# Tuning a nanobody against a DUF302 domain protein

The surface this nanobody covers takes in a helix, the loop after it and the neighbouring strands of a DUF302 domain-containing protein from Actinomycetota. Its centre is largely hydrophobic, with polar and charged side chains around the edge. All structures and binding outcomes here are computed, not measured.

Target sequence: MDFTYKRVCHSGFESTVEAVERSIRSFGFVVERAHDLQATLAAKGFAIQPLRIYELSTMIHMNEAPGCSAKISQCRVHVYVEGEVVYVSAIRSAVLDGDFEVEDASAHGQLVEQQVVGLVDAATA

Starting nanobody: QVQLVESGGGLVQAGDSLRLSCAASGLTGDPIVMGWFRQAPGREREFVASILWNGSTTYGTDSVKGRFAISRDNAKNTMYLQMNSLKPEDTAVYYCAAFGISPSGPVTLYWGQGTQVTVSS

Predicted complex (target, then binder):
Amino acid sequence: MDFTYKRVCHSGFESTVEAVERSIRSFGFVVERAHDLQATLAAKGFAIQPLRIYELSTMIHMNEAPGCSAKISQCRVHVYVEGEVVYVSAIRSAVLDGDFEVEDASAHGQLVEQQVVGLVDAATA
Amino acid sequence: QVQLVESGGGLVQAGDSLRLSCAASGLTGDPIVMGWFRQAPGREREFVASILWNGSTTYGTDSVKGRFAISRDNAKNTMYLQMNSLKPEDTAVYYCAAFGISPSGPVTLYWGQGTQVTVSS
């Protein structure tokens, strides 16, 4: 089950990109890959509006007790323009979290989603 | 194996309309970007239009903007190009292209084999 979260930004595209990058670090995410798709596609003859994509990972602790295991979770954040408005959106695919028992997977997913909401809200505040 | 298959081309008269389709298969999710290019004999391949996963569109020139409309149906992995008020200068082979990010792979550009559109005066 995919998770998505989207907010409108009140700043310009590049200012929003800077805010997203700062928020990624503040919320404990690591950038696995970053893409400037407008530039990449322009080199191949494709024209698109500004689009920046971050493939992120984070370590999520399921339990605070000593000896608890931690899991790596992944998501993707887009900064893009539609019309004259800048947006930040995030998506997390349940497939990227690996295998969990149903209850463990649900609790893990909720913690990741809370972190992603925080990341996006902080970047678009 | 990713495959893009164009259809809907043909011979029409100036002023007519055509709708091109591009069916994508073998993709591991929705392509981030899909688009149309065209190439007339003896000319360079020309960007026509693109559409993002979120429906955002871009057109290559003012002459196609307003006459052509790109759209996509993510549920069917199919992109469309509605071409209205066709002119002889629209005659070309039209190519579908797709550009995607996989969770574990590089960003990759895929091309279809093309469909011929011929507009007679």

Numbering runs sequentially along each chain, not by an antibody scheme. At the start, binder Val33, Phe37, Phe47, Ser50, Ala97 and Leu109 surround target Phe46. CDR2 follows the target's loop toward the strands, while CDR3 lies against the helix. This is the first working design.

## Round 1: Gly35Leu/Ser104Trp

After Gly35Leu/Ser104Trp, the binder is predicted to bind much more loosely. Binder Gly35 in CDR1 only grazes target Phe46, as Ser104 in CDR3 does target Arg33. The variant has no reliable bound structure. Leucine may crowd the space around Phe46, but its effect cannot be separated from the tryptophan's.

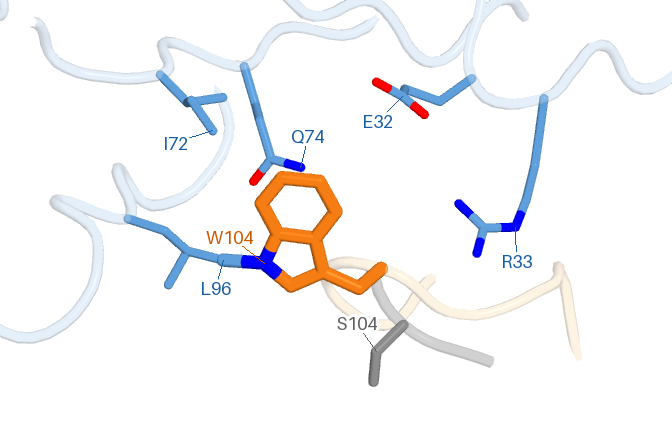
Ser104Trp, with the old side chain in gray, the new one in orange and target residues, including Arg33, Gln74 and Leu96, in blue. Each close-up shows one of several predicted models, with close polar atoms joined by dashes; some don't hold up in repeat predictions, and the text doesn't count them.

## Round 2: Ser56Arg

In the Ser56Arg variant, predicted recognition of the target is far poorer. Binder Ser56 in CDR2 sits at the fringe of target Gln49 and Val81, and with arginine the binder cannot be placed with confidence. A long, charged side chain may be hard to accommodate here.

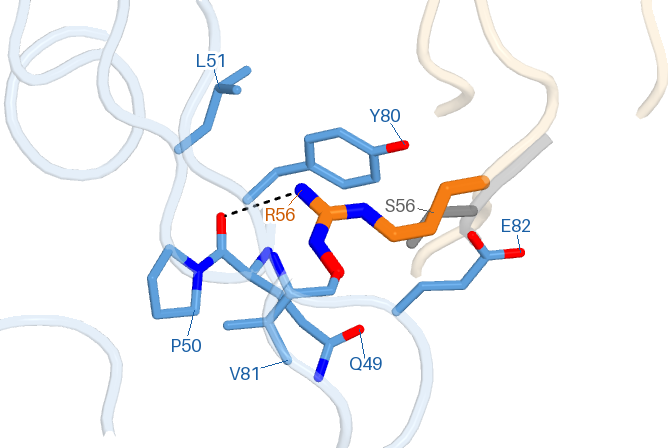
Ser56Arg beside target Gln49, Tyr80, Val81 and Glu82.

## Round 3: Ser102Tyr

The change is Ser102Tyr, and the computed result is no net effect on binding. This CDR3 serine brushes target Arg33 and Glu55, and the tyrosine likewise only brushes Glu55 and Arg76, while binder Val107 loses contact with target His35. The ring apparently finds nothing to settle against, and serine stays.

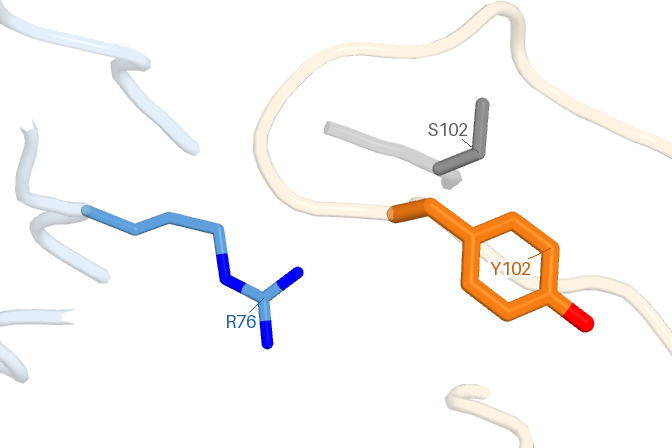
Ser102Tyr near target Arg76.

## Round 4: Pro103Asn

After Pro103Asn, the binder is expected to bind about as before. The CDR3 proline rests against target Leu96, whereas asparagine contacts target Gln74 and hydrogen bonds to it. This looks like an even trade of a hydrophobic contact for a polar one, and it is not kept.

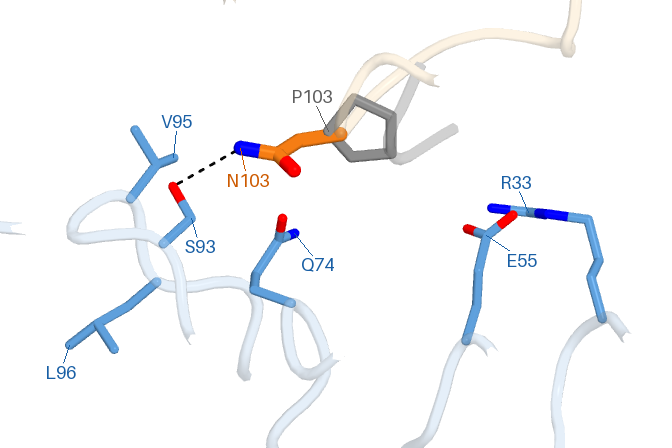
Pro103Asn among target Arg33, Glu55, Gln74 and Leu96.

## Round 5: Ser104Glu

In the Ser104Glu variant, modelled recognition is essentially unchanged. You might expect a salt bridge to target Arg33, but glutamate makes only glancing contact with it, as serine does. The starting sequence remains the working design.

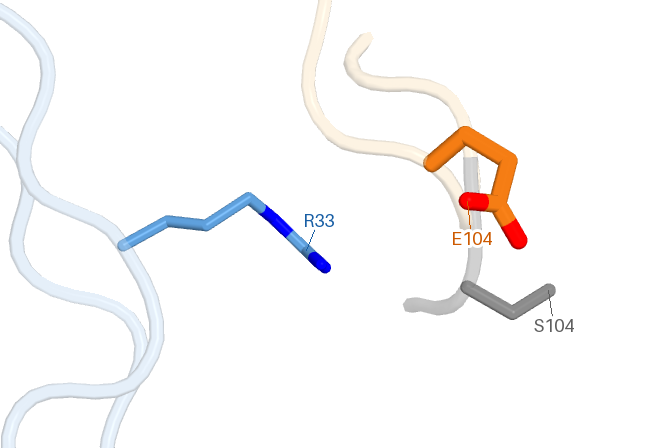
Ser104Glu near target Arg33, with the old binder laid onto the new pose.

## Round 6: Leu52Gly/Ala97Glu

The binder takes Leu52Gly/Ala97Glu, and what follows is a large predicted loss of binding. Binder Leu52 in CDR2 normally covers target Ile48, and Ala97 in CDR3 meets target Phe46. No dependable complex emerges for the variant. Removing a hydrophobic side chain could be responsible, as could burying a charge beside an aromatic ring.

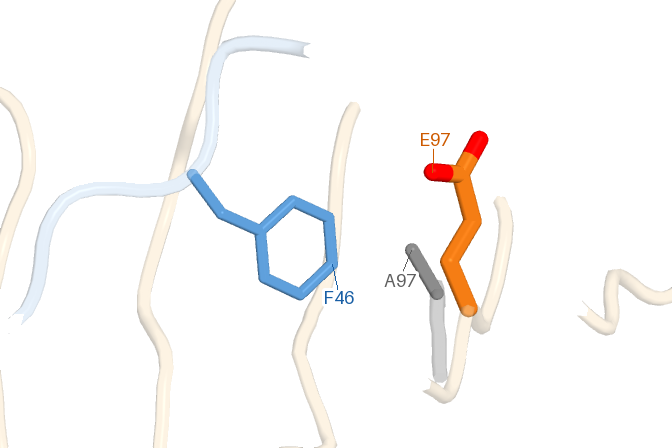
Ala97Glu next to target Phe46.

## Round 7: Ser50Phe

After Ser50Phe, predicted binding is far weaker. Binder Ser50 in CDR2 does two jobs, touching target Phe46 and hydrogen bonding to the backbone of target Ala47. The variant has no convincing pose, plausibly because phenylalanine lacks the hydroxyl and needs much more room.

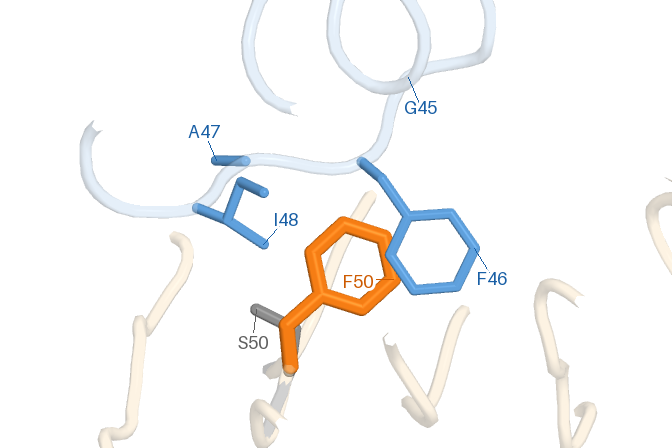
Ser50Phe laid onto the earlier design's pose, beside target Gly45, Phe46, Ala47 and Ile48.

## Round 8: Phe99Val

In the Phe99Val variant, predicted recognition is far better. Binder Phe99 in CDR3 spreads over target Leu37, Thr40, Leu41 and Lys44 on the helix, while valine touches just Leu41 and Phe46. Binder Thr58 also gains a hydrogen bond to target Gln49, and binder Ile101 moves from target Ile53 to Leu37.

The smaller side chain may let the whole interface seat more snugly, even though it touches less itself. Phe99Val enters the working design.

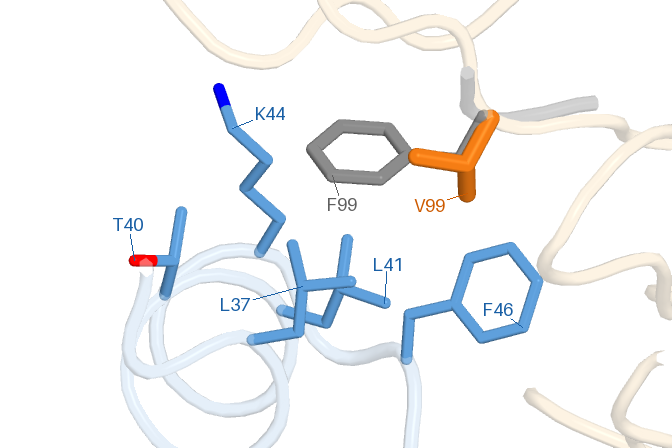
Phe99Val against target Leu37, Thr40, Leu41, Lys44 and Phe46.

## Round 9: Val33Ile

Val33Ile comes next, and computed binding is impaired. Binder Val33 in CDR1 contacts target Leu41, Phe46 and Ile48. Isoleucine keeps these and adds Leu51, but the hydrogen bond from binder Thr58 to target Gln49 disappears. The extra bulk may nudge the target's loop out of position, and the change is dropped.

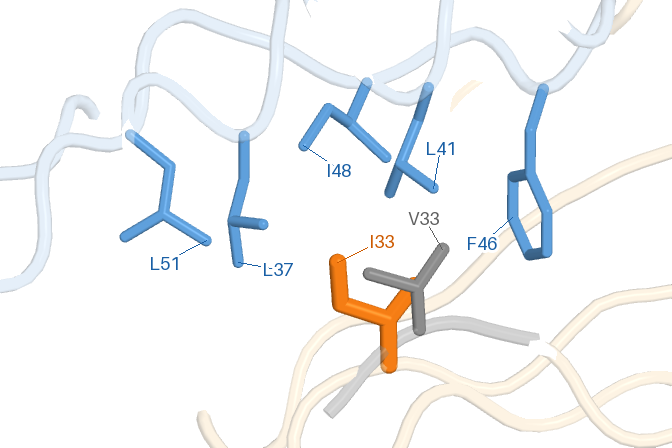
Val33Ile among target Leu41, Phe46, Ile48 and Leu51.

## Round 10: Leu52Phe/Pro103Gly

After Leu52Phe/Pro103Gly, the binder is expected to hold on much more loosely. In the working design, binder Leu52 lies against target Ile48 and Leu51, and binder Pro103 against target Asp97. The variant cannot be positioned reliably. The ring may fit poorly, glycine may make CDR3 too flexible, or both.

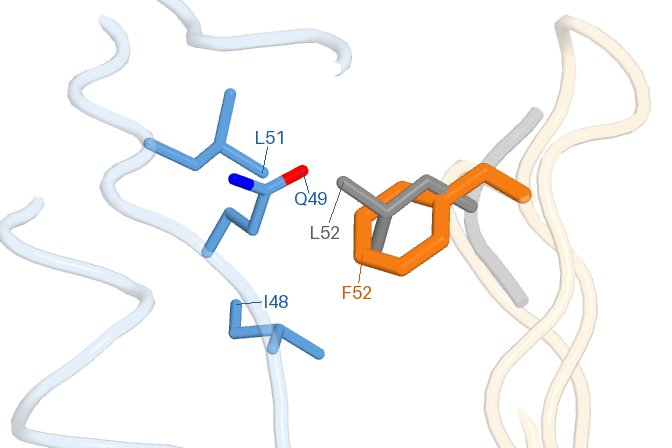
Leu52Phe beside target Ile48, Gln49 and Leu51.

## Round 11: Val99Ile

In the Val99Ile variant, modelled recognition is far poorer. Isoleucine touches target Leu41 and Phe46 just as valine does, so the differences lie elsewhere. Binder Val33 loses target Ile48, binder Ile101 loses target Leu37, and binder Thr58 swaps its hydrogen bond to target Gln49 for contact with Ile48. One added carbon seems enough to unsettle the neighbours.

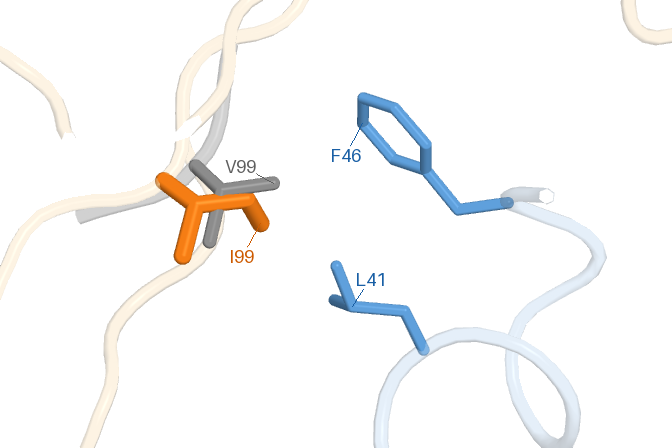
Val99Ile against target Leu41 and Phe46.

## Round 12: Val99Asp/Leu109Arg

The changes are Val99Asp/Leu109Arg, and the predicted consequence is severely impaired binding. Both original CDR3 residues touch target Phe46, with Val99 also reaching target Leu41 and Leu109 reaching target Lys44. No trustworthy pose remains. Burying charges on this hydrophobic patch is probably costly, though neither change is tested alone.

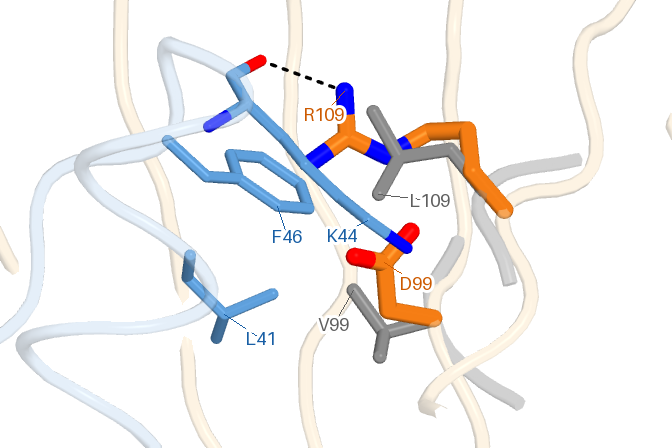
Val99Asp/Leu109Arg around target Leu41, Lys44 and Phe46.

## Round 13: Leu52Ala/Val99Lys

After Leu52Ala/Val99Lys, computed binding is far weaker, with no well-defined complex. Alanine shortens the side chain covering target Ile48 and Leu51, and lysine brings length and charge to the spot facing target Leu41 and Phe46. Either could explain the loss. The working design still carries only Phe99Val.

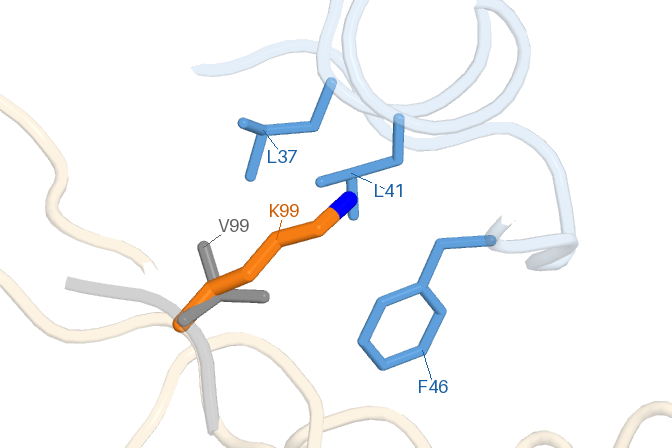
Val99Lys laid onto the earlier design's pose, near target Leu37, Leu41 and Phe46.

## Round 14: Val33Ala/Pro103Arg

In the Val33Ala/Pro103Arg variant, predicted recognition is better. Binder Ala33 keeps target Phe46 but gives up Leu41 and Ile48. Where proline touches target Asp97, binder Arg103 instead hydrogen bonds to target Gln74 and, through its own backbone, to target Arg33. Binder Ile32 picks up target Leu37 and Leu51, and binder Thr58 adds a hydrogen bond to the backbone of target Gln49.

More room in the centre and new polar links at the edge may both help, but the credit cannot be divided. Both changes join the working design.

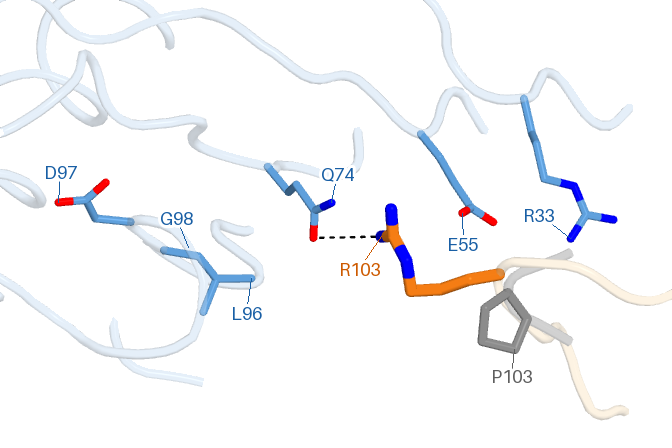
Pro103Arg among target Arg33, Glu55, Gln74, Leu96 and Asp97.

## Round 15: Ser102Phe

The binder takes Ser102Phe, with no net effect on modelled binding. The hydrogen bond from this position to target Arg33 uses the binder's backbone and survives the swap. The ring adds contact with target Asp99 to no evident benefit, so serine stays.

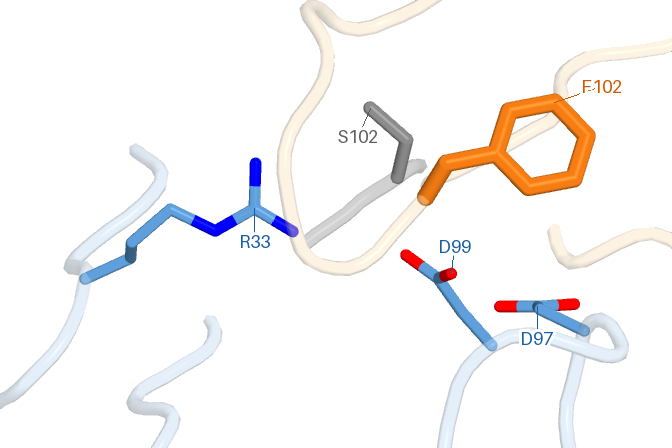
Ser102Phe near target Arg33, Asp97 and Asp99.

## Round 16: Ser56Val

After Ser56Val, the binder is predicted to bind more tightly. Serine's hydrogen bond to the backbone of target Val81 gives way to valine nestling against target Gln49, Tyr80 and Glu82. Meanwhile binder Ile32, Phe47 and Trp53 lose contact with target Leu51, Phe46 and Tyr80, respectively.

A compact nonpolar group seems to suit the tyrosine ring and the carbon stems of its neighbours in a way arginine does not. Ser56Val is carried forward.

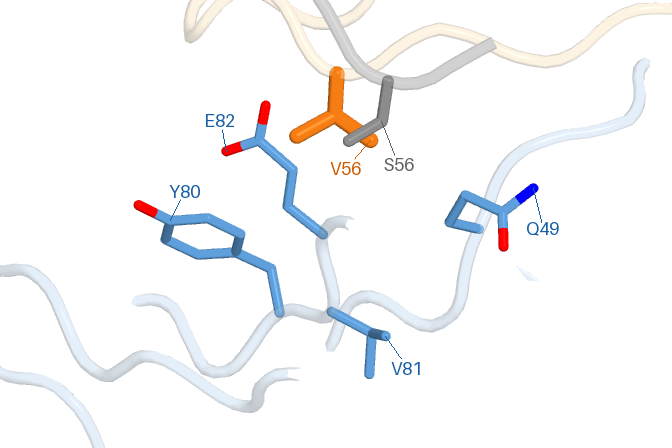
Ser56Val against target Gln49, Tyr80, Val81 and Glu82.

## Round 17: Thr57Leu/Thr58Gln

In the Thr57Leu/Thr58Gln variant, computed recognition is far poorer. In CDR2, binder Thr57 skims target Gln49, and leucine makes no lasting contact. Binder Gln58 still touches target Ile48 and Gln49 and bonds to the latter's backbone, but lacks threonine's bond to that side chain and its contact with target Ala47.

Binder Phe47 and Ser50 also lose their links to Ala47, and binder Ala33 loses target Phe46. This suggests that the pair lifts the binder away from the loop. Both threonines stay.

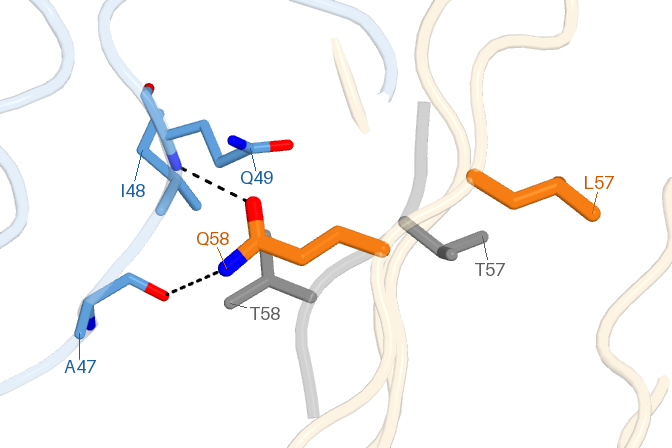
Thr57Leu/Thr58Gln along target Ala47, Ile48 and Gln49.

## Round 18: Met34Phe

The change is Met34Phe, and predicted binding stays about level. Either side chain at this CDR1 position has only marginal contact with target Phe46, probably because it points into the nanobody's own core. Methionine is retained.

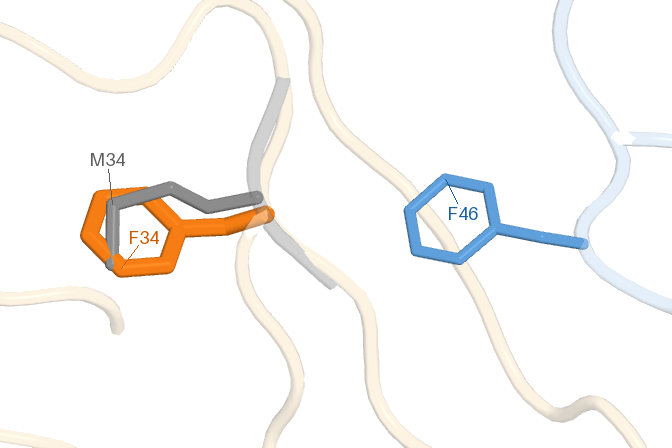
Met34Phe near target Phe46.

## What the predictions favor

The best design is Val33Ala/Ser56Val/Phe99Val/Pro103Arg. It has a confidently modelled interface and is predicted to bind far better than the starting nanobody.

Final sequence: QVQLVESGGGLVQAGDSLRLSCAASGLTGDPIAMGWFRQAPGREREFVASILWNGVTTYGTDSVKGRFAISRDNAKNTMYLQMNSLKPEDTAVYYCAAVGISRSGPVTLYWGQGTQVTVSS

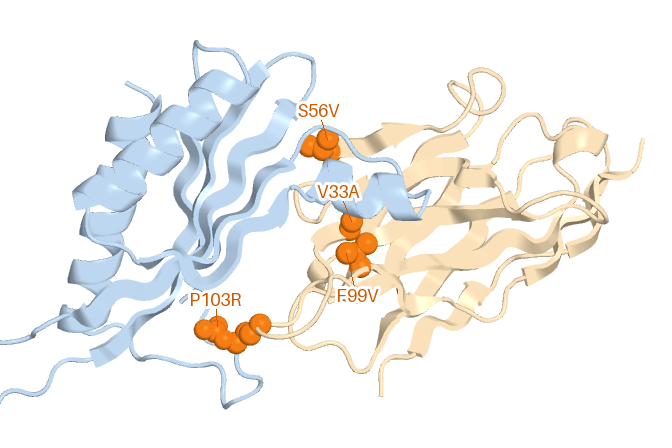
The final complex, with the target in pale blue, the binder in pale orange and the side chains that differ from the start as orange spheres.

The predictions favor a close-fitting, uncharged pocket for target Phe46, built from binder Ala33, Phe37, Ser50, Ala97, Val99 and Leu109. Size matters here: valine at binder position 99 does far better than phenylalanine or isoleucine, and position 33 does worse when enlarged.

Along the target's loop, the favored design keeps binder Ser50 and Thr58 as small hydrogen bonding residues, Leu52 as cover for target Ile48 and Leu51, and a compact hydrophobic Val56 against target Tyr80. At the polar edge, binder Arg103 links to target Arg33 and Gln74, although its predicted benefit is seen only together with Ala33.

Aromatics at binder positions 34 and 102, or glutamate at 104, bring no predicted gain. The predictions argue against a bulky ring at 50 and arginine at 56. Less certainly, since the evidence comes from paired changes, they also argue against replacing binder Gly35, Leu52 or Thr58, or putting any charge in the pocket around target Phe46.